# A nanobody against a bacterial tetratricopeptide repeat protein

The target is a bacterial tetratricopeptide repeat protein, or possibly one domain of it. The site is a mostly helical surface that mixes charged and hydrophobic side chains.

The target sequence: MKKILILILTLASVQGFTEEFNASTEYSRLETLYNHEIELGHYDRAIKILLDLDEMFPGETEILFKLVDAYVKKGKAVPCWIMLSPWSAATESDILNRKKAEKLLENKDLKNHCN

The starting binder, a 126-residue nanobody: QVQLVESGGGLVQAGDSLRLSCAASGRTSRVLTMAWFRQAPGKEREFVAAIDLTDGSTYYADSVRGRFTISKDNAKNTVNLRMNSLKSEDTAIYYCAAARFNITEFVPDPSLYSYWGQGTQVTVSS

Computed backbone of the complex, before any changes:
Amino acid sequence: MKKILILILTLASVQGFTEEFNASTEYSRLETLYNHEIELGHYDRAIKILLDLDEMFPGETEILFKLVDAYVKKGKAVPCWIMLSPWSAATESDILNRKKAEKLLENKDLKNHCN
Amino acid sequence: QVQLVESGGGLVQAGDSLRLSCAASGRTSRVLTMAWFRQAPGKEREFVAAIDLTDGSTYYADSVRGRFTISKDNAKNTVNLRMNSLKSEDTAIYYCAAARFNITEFVPDPSLYSYWGQGTQVTVSS
């Protein structure tokens, strides 16, 4: 696509559409980096990425589940704010993600106290 | 949003001691690691020390181990850096940094710290 055509489309004021597309692209980029860091066993780096994603997409159950999973893989207690935060419950996938997180926490040595 | 304010910088002579403080304010309930970094003119920002606020574990760069002590003040979300036996090589702007989780891997990696102070100058004359 020619540079002039791209510039004209952006100046045509599809700003709301452009913002939504940029957020989806950033989600994909961060998810790719997260997968890479998990594969390498870099759990602190993976957790940082997930915290950035949680800030961008509050209540997204895939992100919250992945936070629980990353803390478990790190071998550390899961911060209790994660399970106390408002998880989306709009879909069966949302309910499943919550249940998967609860199952990971069945090991009481990994639970954290709320402060 | 968390605000970090450093204090205690200044001009001292080699061999002197100095104490830096970093006060955290705002939404500090999720701040679980605090650290000091420094940047000398023409150099990259480098890690100095960190403390895990949940269990008190401390981490030091090799260049400061045994001379610097990081500690927390339980009452005020304040972290201090006591710097003993200062050398001219310690001359830098010292930055306080904070992370939203307890870092135990890659502690010196500045990309893991979400909040940064404005810095305080430490100058050590020979």

Numbering runs sequentially along each chain and follows no antibody scheme. All structures and binding changes here are computed, and none is confirmed by measurement.

At the start, the binder's CDR3 loop makes most of the contacts, lying across the target's stretch from His42 to Glu55 and reaching its Lys74. From CDR1, binder Arg30 rests on target Trp81. Each design mutates the best one so far, the incumbent, and is compared with it.

## p.Glu105Ile

Does the p.Glu105Ile design gain or lose affinity for the target? It is predicted to lose a great deal. The binder's Glu105, in CDR3, hydrogen-bonds to the backbone of target Tyr43 and Asp44, despite lying near Asp44's negative charge. With isoleucine, no reliable binding arrangement emerges. A hydrocarbon side chain cannot make those bonds, which may explain the loss.

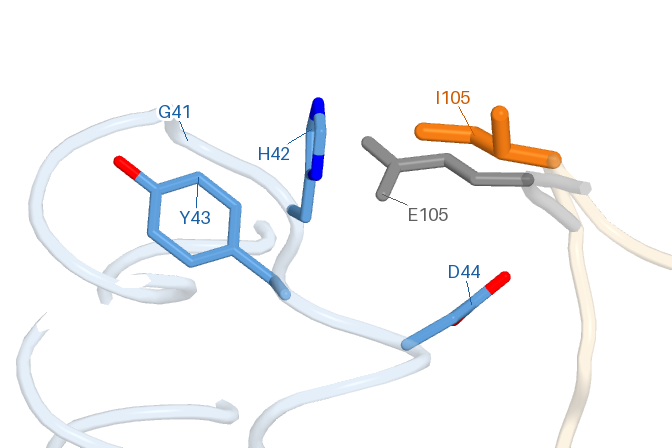
The p.Glu105Ile site, with the old side chain gray, the new one orange, and target Gly41, His42, Tyr43 and Asp44 blue. Here and below, any dashes link polar atoms that lie close in one sampled model; the description keeps to bonds found in a majority of the models.

## p.Phe106Gln

Does binding survive p.Phe106Gln intact? No, it is predicted to weaken sharply. The binder's Phe106, next along CDR3, lies against target His42 and Arg45, both flat groups that suit an aromatic ring. The glutamine design has no dependable pose, suggesting that a flexible amide cannot replace this packing.

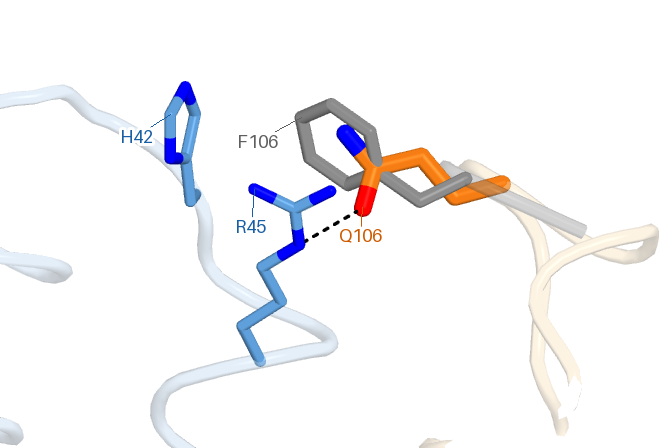
The p.Phe106Gln site beside target His42 and Arg45.

## p.Glu105Gln

If our budget covers only improvements, does p.Glu105Gln qualify? It does; predicted binding goes up. Glutamine keeps glutamate's hydrogen bonds to the backbone of target Tyr43 and Asp44, adds one to the Gly41 backbone, and packs against His42. The likely advantage is an amide that can both donate and accept hydrogen bonds without repelling Asp44. This design becomes the incumbent.

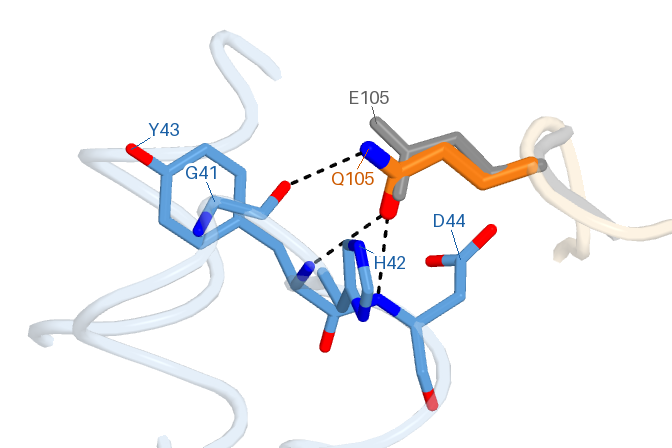
The p.Glu105Gln site with target Gly41, His42, Tyr43 and Asp44.

## p.Phe106Trp

Which binds more strongly, p.Phe106Trp or the incumbent? The incumbent, by a wide predicted margin. Tryptophan still lies on target His42 and Arg45. Elsewhere, binder Arg30 gains a salt bridge to target Asp54, and binder Leu32 meets target Pro79. These contacts do not explain the drop, though the larger ring may fit less well.

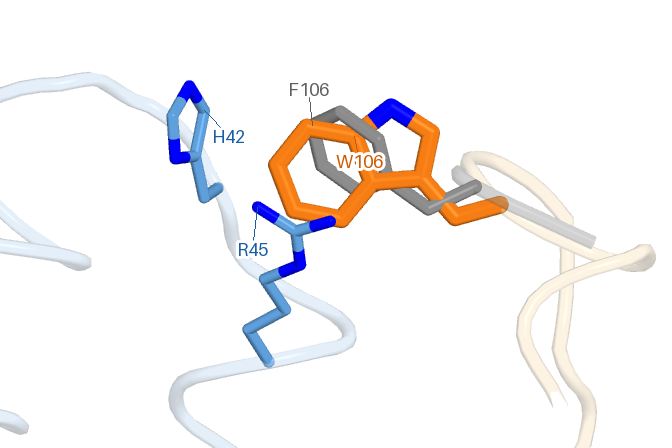
The p.Phe106Trp site beside target His42 and Arg45.

## p.Phe101Leu

Is p.Phe101Leu an upgrade over the incumbent? Yes, it is a predicted upgrade. The binder's Phe101, in CDR3, sits against target Asp44, Ile47, Lys48 and Leu51. Leucine gives up Lys48 and keeps the rest. Perhaps a smaller aliphatic side chain nestles better against Ile47 and Leu51. Leu101 joins Gln105 in the incumbent.

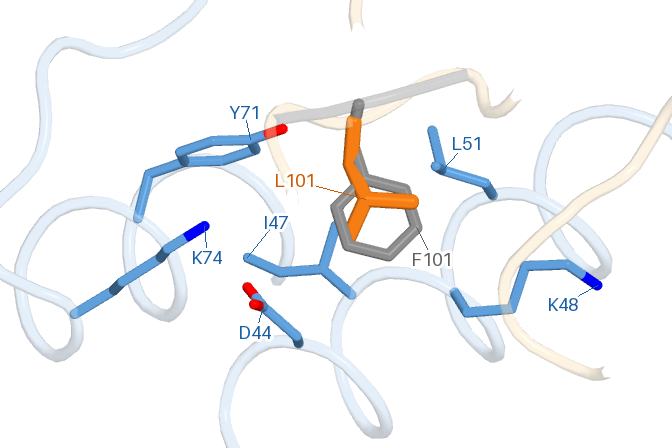
The p.Phe101Leu site, with target residues including Asp44, Ile47, Lys48 and Leu51.

## p.Asn102Asp

Does the p.Asn102Asp design hold the target more tightly? Seemingly not; its modelled grip stays similar. The binder's Asn102, in CDR3, has a backbone hydrogen bond to target Lys74. Aspartate keeps it and adds salt bridges to Lys74 and Lys76. Their benefit may be offset by the cost of drawing charged groups out of water. The incumbent keeps Asn102.

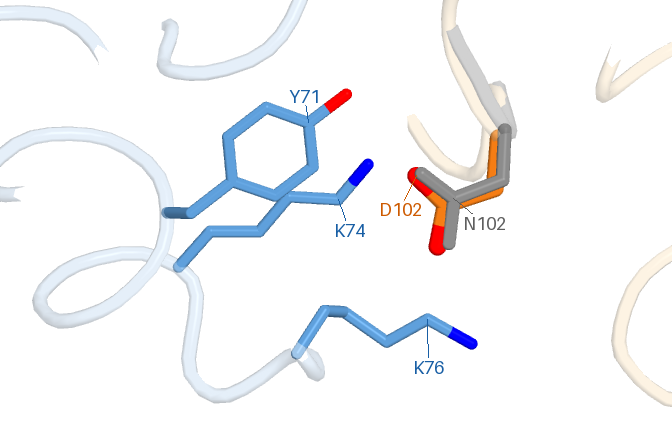
The p.Asn102Asp site with target Tyr71, Lys74 and Lys76.

## p.Asn102Phe

Does p.Asn102Phe gain or lose affinity? It loses predicted affinity. The backbone bond to target Lys74 remains, and the ring adds packing against target Tyr71 and Pro79. Nothing in these contacts accounts for the loss, although a bulky ring could be awkward to accommodate here.

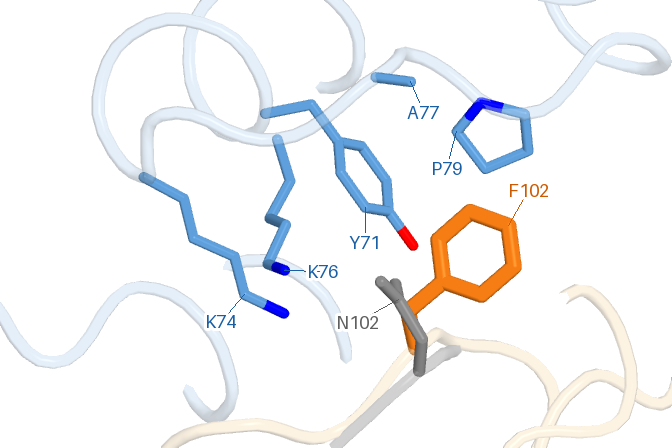
The p.Asn102Phe site, with target residues including Tyr71, Lys74, Lys76 and Pro79.

## p.Leu32Ser

Does binding survive p.Leu32Ser intact? Yes, it is predicted to stay about the same. In the incumbent, CDR1's Leu32 leans on target Pro79, whereas the small, polar serine makes no lasting contact. That packing seems dispensable in this design, but with nothing gained, Leu32 stays.

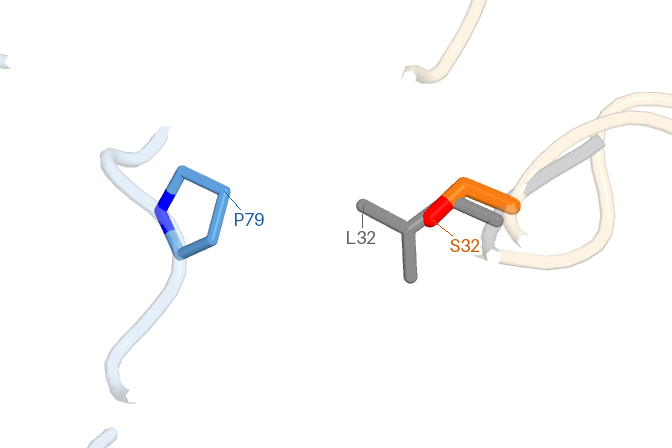
The p.Leu32Ser site near target Pro79.

## p.Asn102Val/p.Thr104Asp/p.Ser114Asp

On a budget reserved for improvements, does p.Asn102Val/p.Thr104Asp/p.Ser114Asp qualify? It qualifies; computed binding goes up. All three mutations lie in CDR3. Val102 keeps asparagine's backbone bond to target Lys74, adds another to Tyr71, and packs against Tyr71 and Lys76.

Where binder Thr104 rested on target Lys74, Asp104 forms salt bridges with Lys74 and Lys76 and packs on the latter, keeping the backbone bond to Asp44. Binder Ser114 only grazed target Lys48, but Asp114 pairs with it. Both new aspartates also lie near like charges, target Asp44 and Asp52 respectively.

Elsewhere, binder Asp55 in CDR2 pairs with target Lys76, and binder Gln105 packs against target Tyr43. Charge pairing and compact packing plausibly work together, but no single mutation can take the credit. All three enter the incumbent.

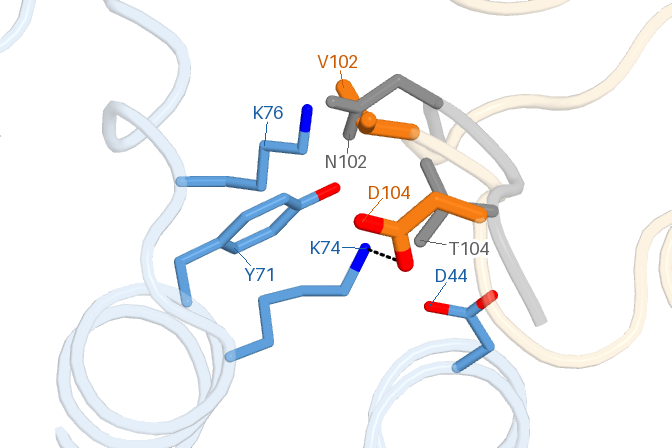
The p.Asn102Val and p.Thr104Asp sites with target Asp44, Tyr71, Lys74 and Lys76.

## p.Leu32Val

How does p.Leu32Val rank against the incumbent? The incumbent is predicted to bind more strongly. The shorter valine scarcely reaches target Pro79, while binder Phe106 gains a backbone bond to target Asp44. Lost packing is a doubtful explanation, since serine lost it without penalty in the previous incumbent. The changed background or valine's branched shape may matter.

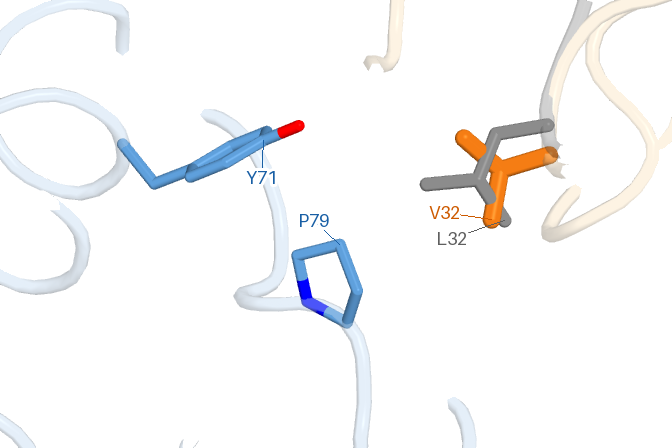
The p.Leu32Val site with target Tyr71 and Pro79.

## p.Ser111Asn

Is p.Ser111Asn an upgrade? No, it is predicted to be a sideways move. Serine and asparagine at this CDR3 position both just brush target Lys48. Exchanging small polar residues at the interface's edge probably changes little, and Ser111 stays.

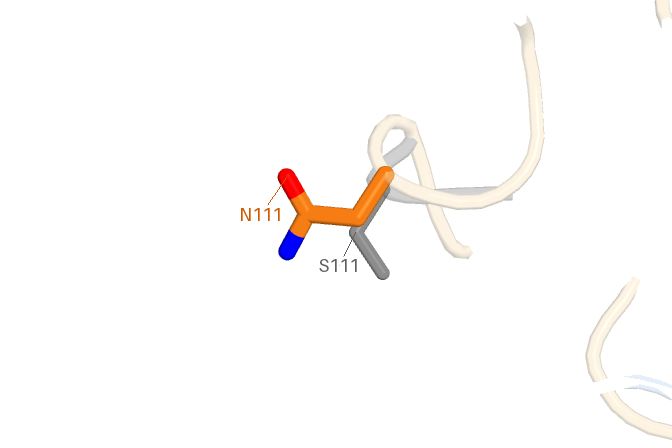
The p.Ser111Asn site, with no target residue close enough to be drawn.

## p.Val102Asp

Does p.Val102Asp hold on more tightly? Seemingly not; its predicted grip loosens greatly. Aspartate forms a salt bridge with target Lys74 but loses valine's backbone bonds and its packing on Tyr71 and Lys76. Binder Asp55 loses its bridge to target Lys76, and binder Asp104 loses its packing there and its backbone bond to target Asp44.

Recall that aspartate was tolerated here when it replaced asparagine, with threonine at binder position 104. Now it removes valine's packing and brings a charge close to Asp104, which probably makes the difference.

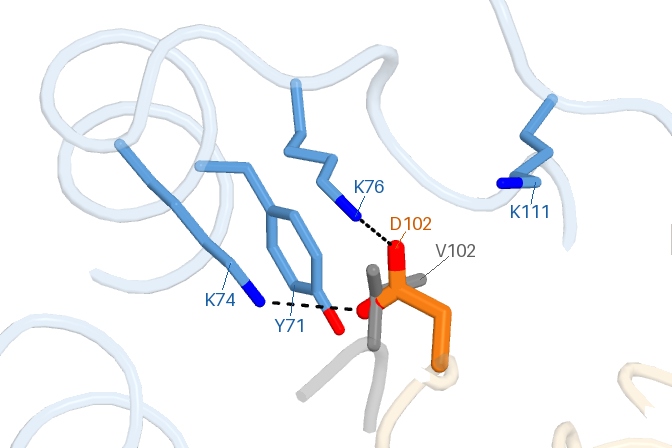
The p.Val102Asp site, with target residues including Tyr71, Lys74 and Lys76.

## p.Ile103Arg

Does p.Ile103Arg gain or lose affinity? It is predicted to lose heavily. The binder's Ile103, in CDR3, hardly meets target Asp44, whereas arginine forms a salt bridge with it. The whole pose shifts, however. Binder Arg27 and Tyr115 gain bonds to target Asp54 and Glu55 respectively, while binder Val102 leaves target Tyr71 and binder Asp55 leaves target Lys76. The new bonds apparently cannot repay that disruption.

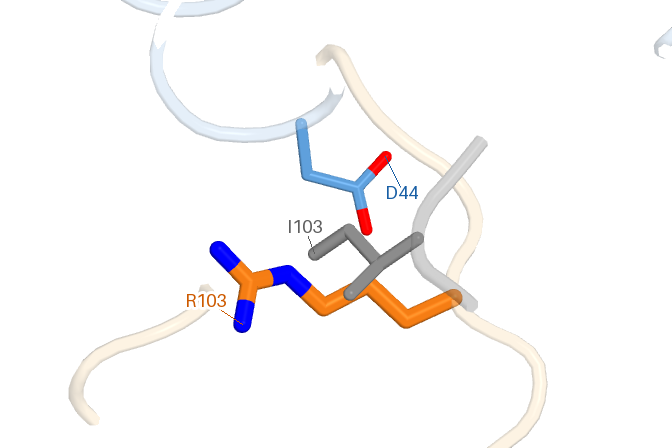
The p.Ile103Arg site beside target Asp44.

## p.Ile103Tyr

Does binding survive p.Ile103Tyr intact? No, the prediction is much weaker binding. Tyrosine packs against target Asp44 where isoleucine hardly did, and binder Leu101 now reaches target Lys48. But binder Asp55 and Asp104 lose their salt bridges to target Lys76, and binder Gln105 comes off target His42. Together with arginine's result, this suggests that Ile103 helps shape the loop in a way larger residues disturb.

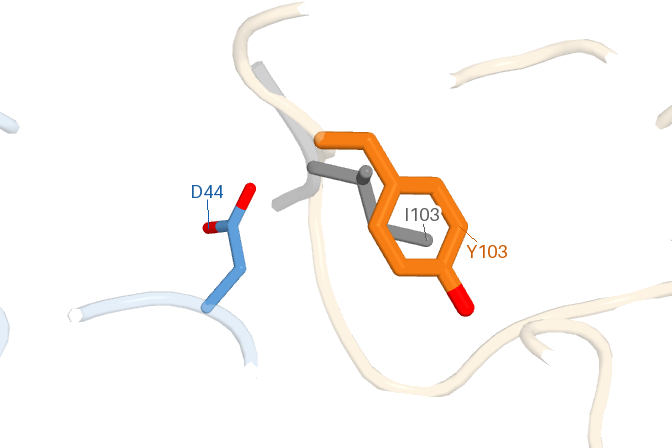
The p.Ile103Tyr site beside target Asp44.

## p.Leu101Phe

If we pay only for better binding, does p.Leu101Phe qualify? It does not; predicted binding goes down. Restoring phenylalanine recovers the contact with target Lys48, but binder Arg30, Leu32 and Asp55 lose hold of target Asp54, Pro79 and Lys76 respectively. Leucine is thus favored in both backgrounds, possibly because it lets the other loops settle onto the target.

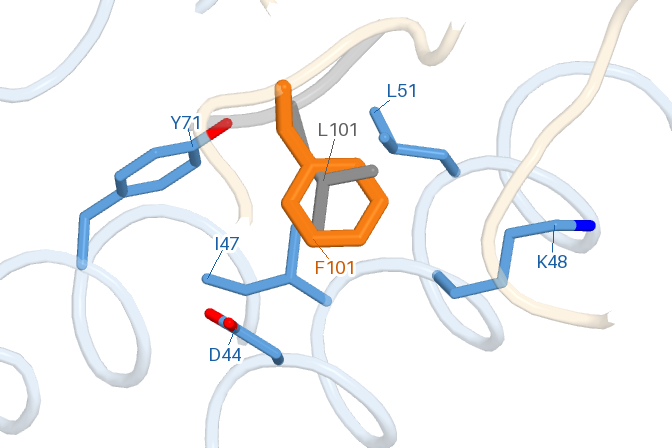
The p.Leu101Phe site with target Asp44, Ile47, Lys48, Leu51 and Tyr71.

## p.Asp52Glu

Which binds more strongly, p.Asp52Glu or the incumbent? Neither; they look equivalent in the prediction. The binder's Asp52, in CDR2, is almost out of reach of target Lys76, and the longer glutamate forms a salt bridge with it. Binder Phe106 also gains a backbone bond to target Asp44. Because Lys76 already pairs with binder Asp55 and Asp104, another partner may add little. The incumbent stands.

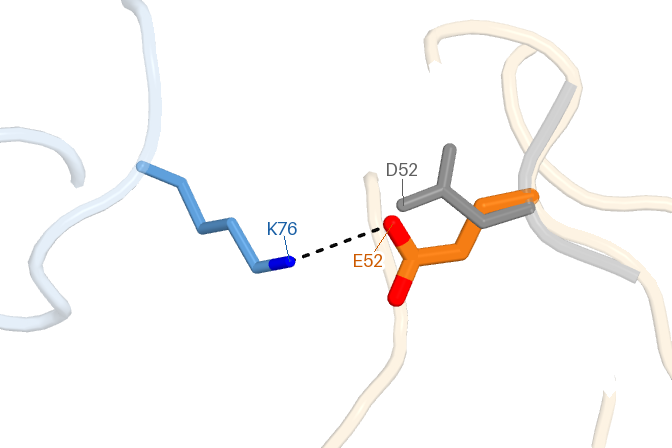
The binder's p.Asp52Glu site beside target Lys76.

## p.Arg30Met/p.Ile103Arg/p.Phe106Asp

Is p.Arg30Met/p.Ile103Arg/p.Phe106Asp an upgrade? No, it is a large predicted downgrade. In CDR1, Met30 keeps arginine's packing on target Trp81 and touches Glu55, but cannot keep the salt bridge to Asp54. Binder Arg103 lies against target Asp44, and binder Asp106 abandons phenylalanine's packing on target His42 and Arg45 with no stable replacement.

Binder Leu101 and Tyr115 gain contacts with target Lys48 and Glu55 respectively, while binder Val102 again loses target Tyr71 and binder Asp55 loses target Lys76. Arg103 was damaging alone, as were other replacements of Phe106, so both are suspects. The effect of Met30 cannot be separated out.

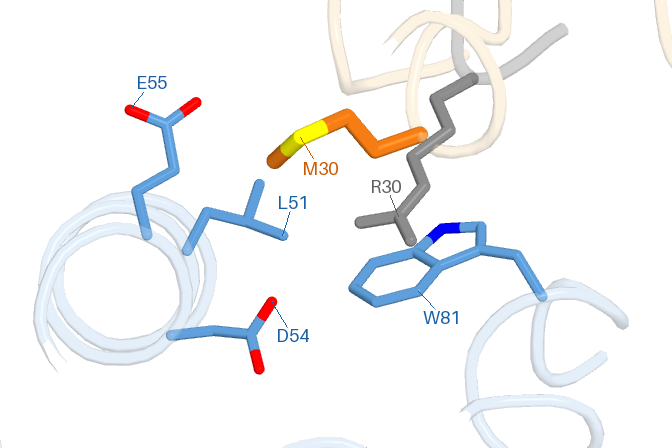
The p.Arg30Met site with target Leu51, Asp54, Glu55 and Trp81.

## The overall best design

The best design is p.Phe101Leu/p.Asn102Val/p.Thr104Asp/p.Glu105Gln/p.Ser114Asp. It is predicted to bind far better than the start, with a confidently modelled interface.

Its sequence: QVQLVESGGGLVQAGDSLRLSCAASGRTSRVLTMAWFRQAPGKEREFVAAIDLTDGSTYYADSVRGRFTISKDNAKNTVNLRMNSLKSEDTAIYYCAAARLVIDQFVPDPSLYDYWGQGTQVTVSS

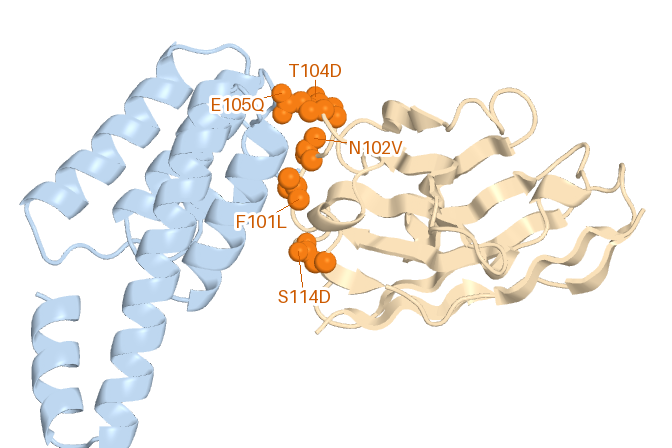
The whole final complex, with the target pale blue, the binder pale orange, and side chains that differ from the start as orange spheres.

## What this target wants from a binder

The predictions favor an interface carried by CDR3. At binder position 105 they favor a neutral amide that hydrogen-bonds to the backbone of target Gly41, Tyr43 and Asp44. At 106 they favor phenylalanine against target His42 and Arg45, and at 101, leucine against target Ile47 and Leu51. As a group, they favor a compact valine at 102 beside target Tyr71, aspartate at 104 facing target Lys74 and Lys76, and aspartate at 114 facing target Lys48.

Other contacts persist from the start without being tested individually. Binder Arg100 pairs with target Asp52 and Glu55, binder Asp109 pairs with target Arg45, and binder Leu112 and Arg30 provide packing.

The predictions argue against isoleucine at binder position 105, glutamine or tryptophan at 106, phenylalanine at 101 or 102, valine at 32, and replacing Ile103 with arginine or tyrosine. They also disfavor aspartate at 102 once Asp104 is present. An extra salt bridge or a larger ring does not by itself improve predicted binding, so judge each by whether the surrounding contacts survive.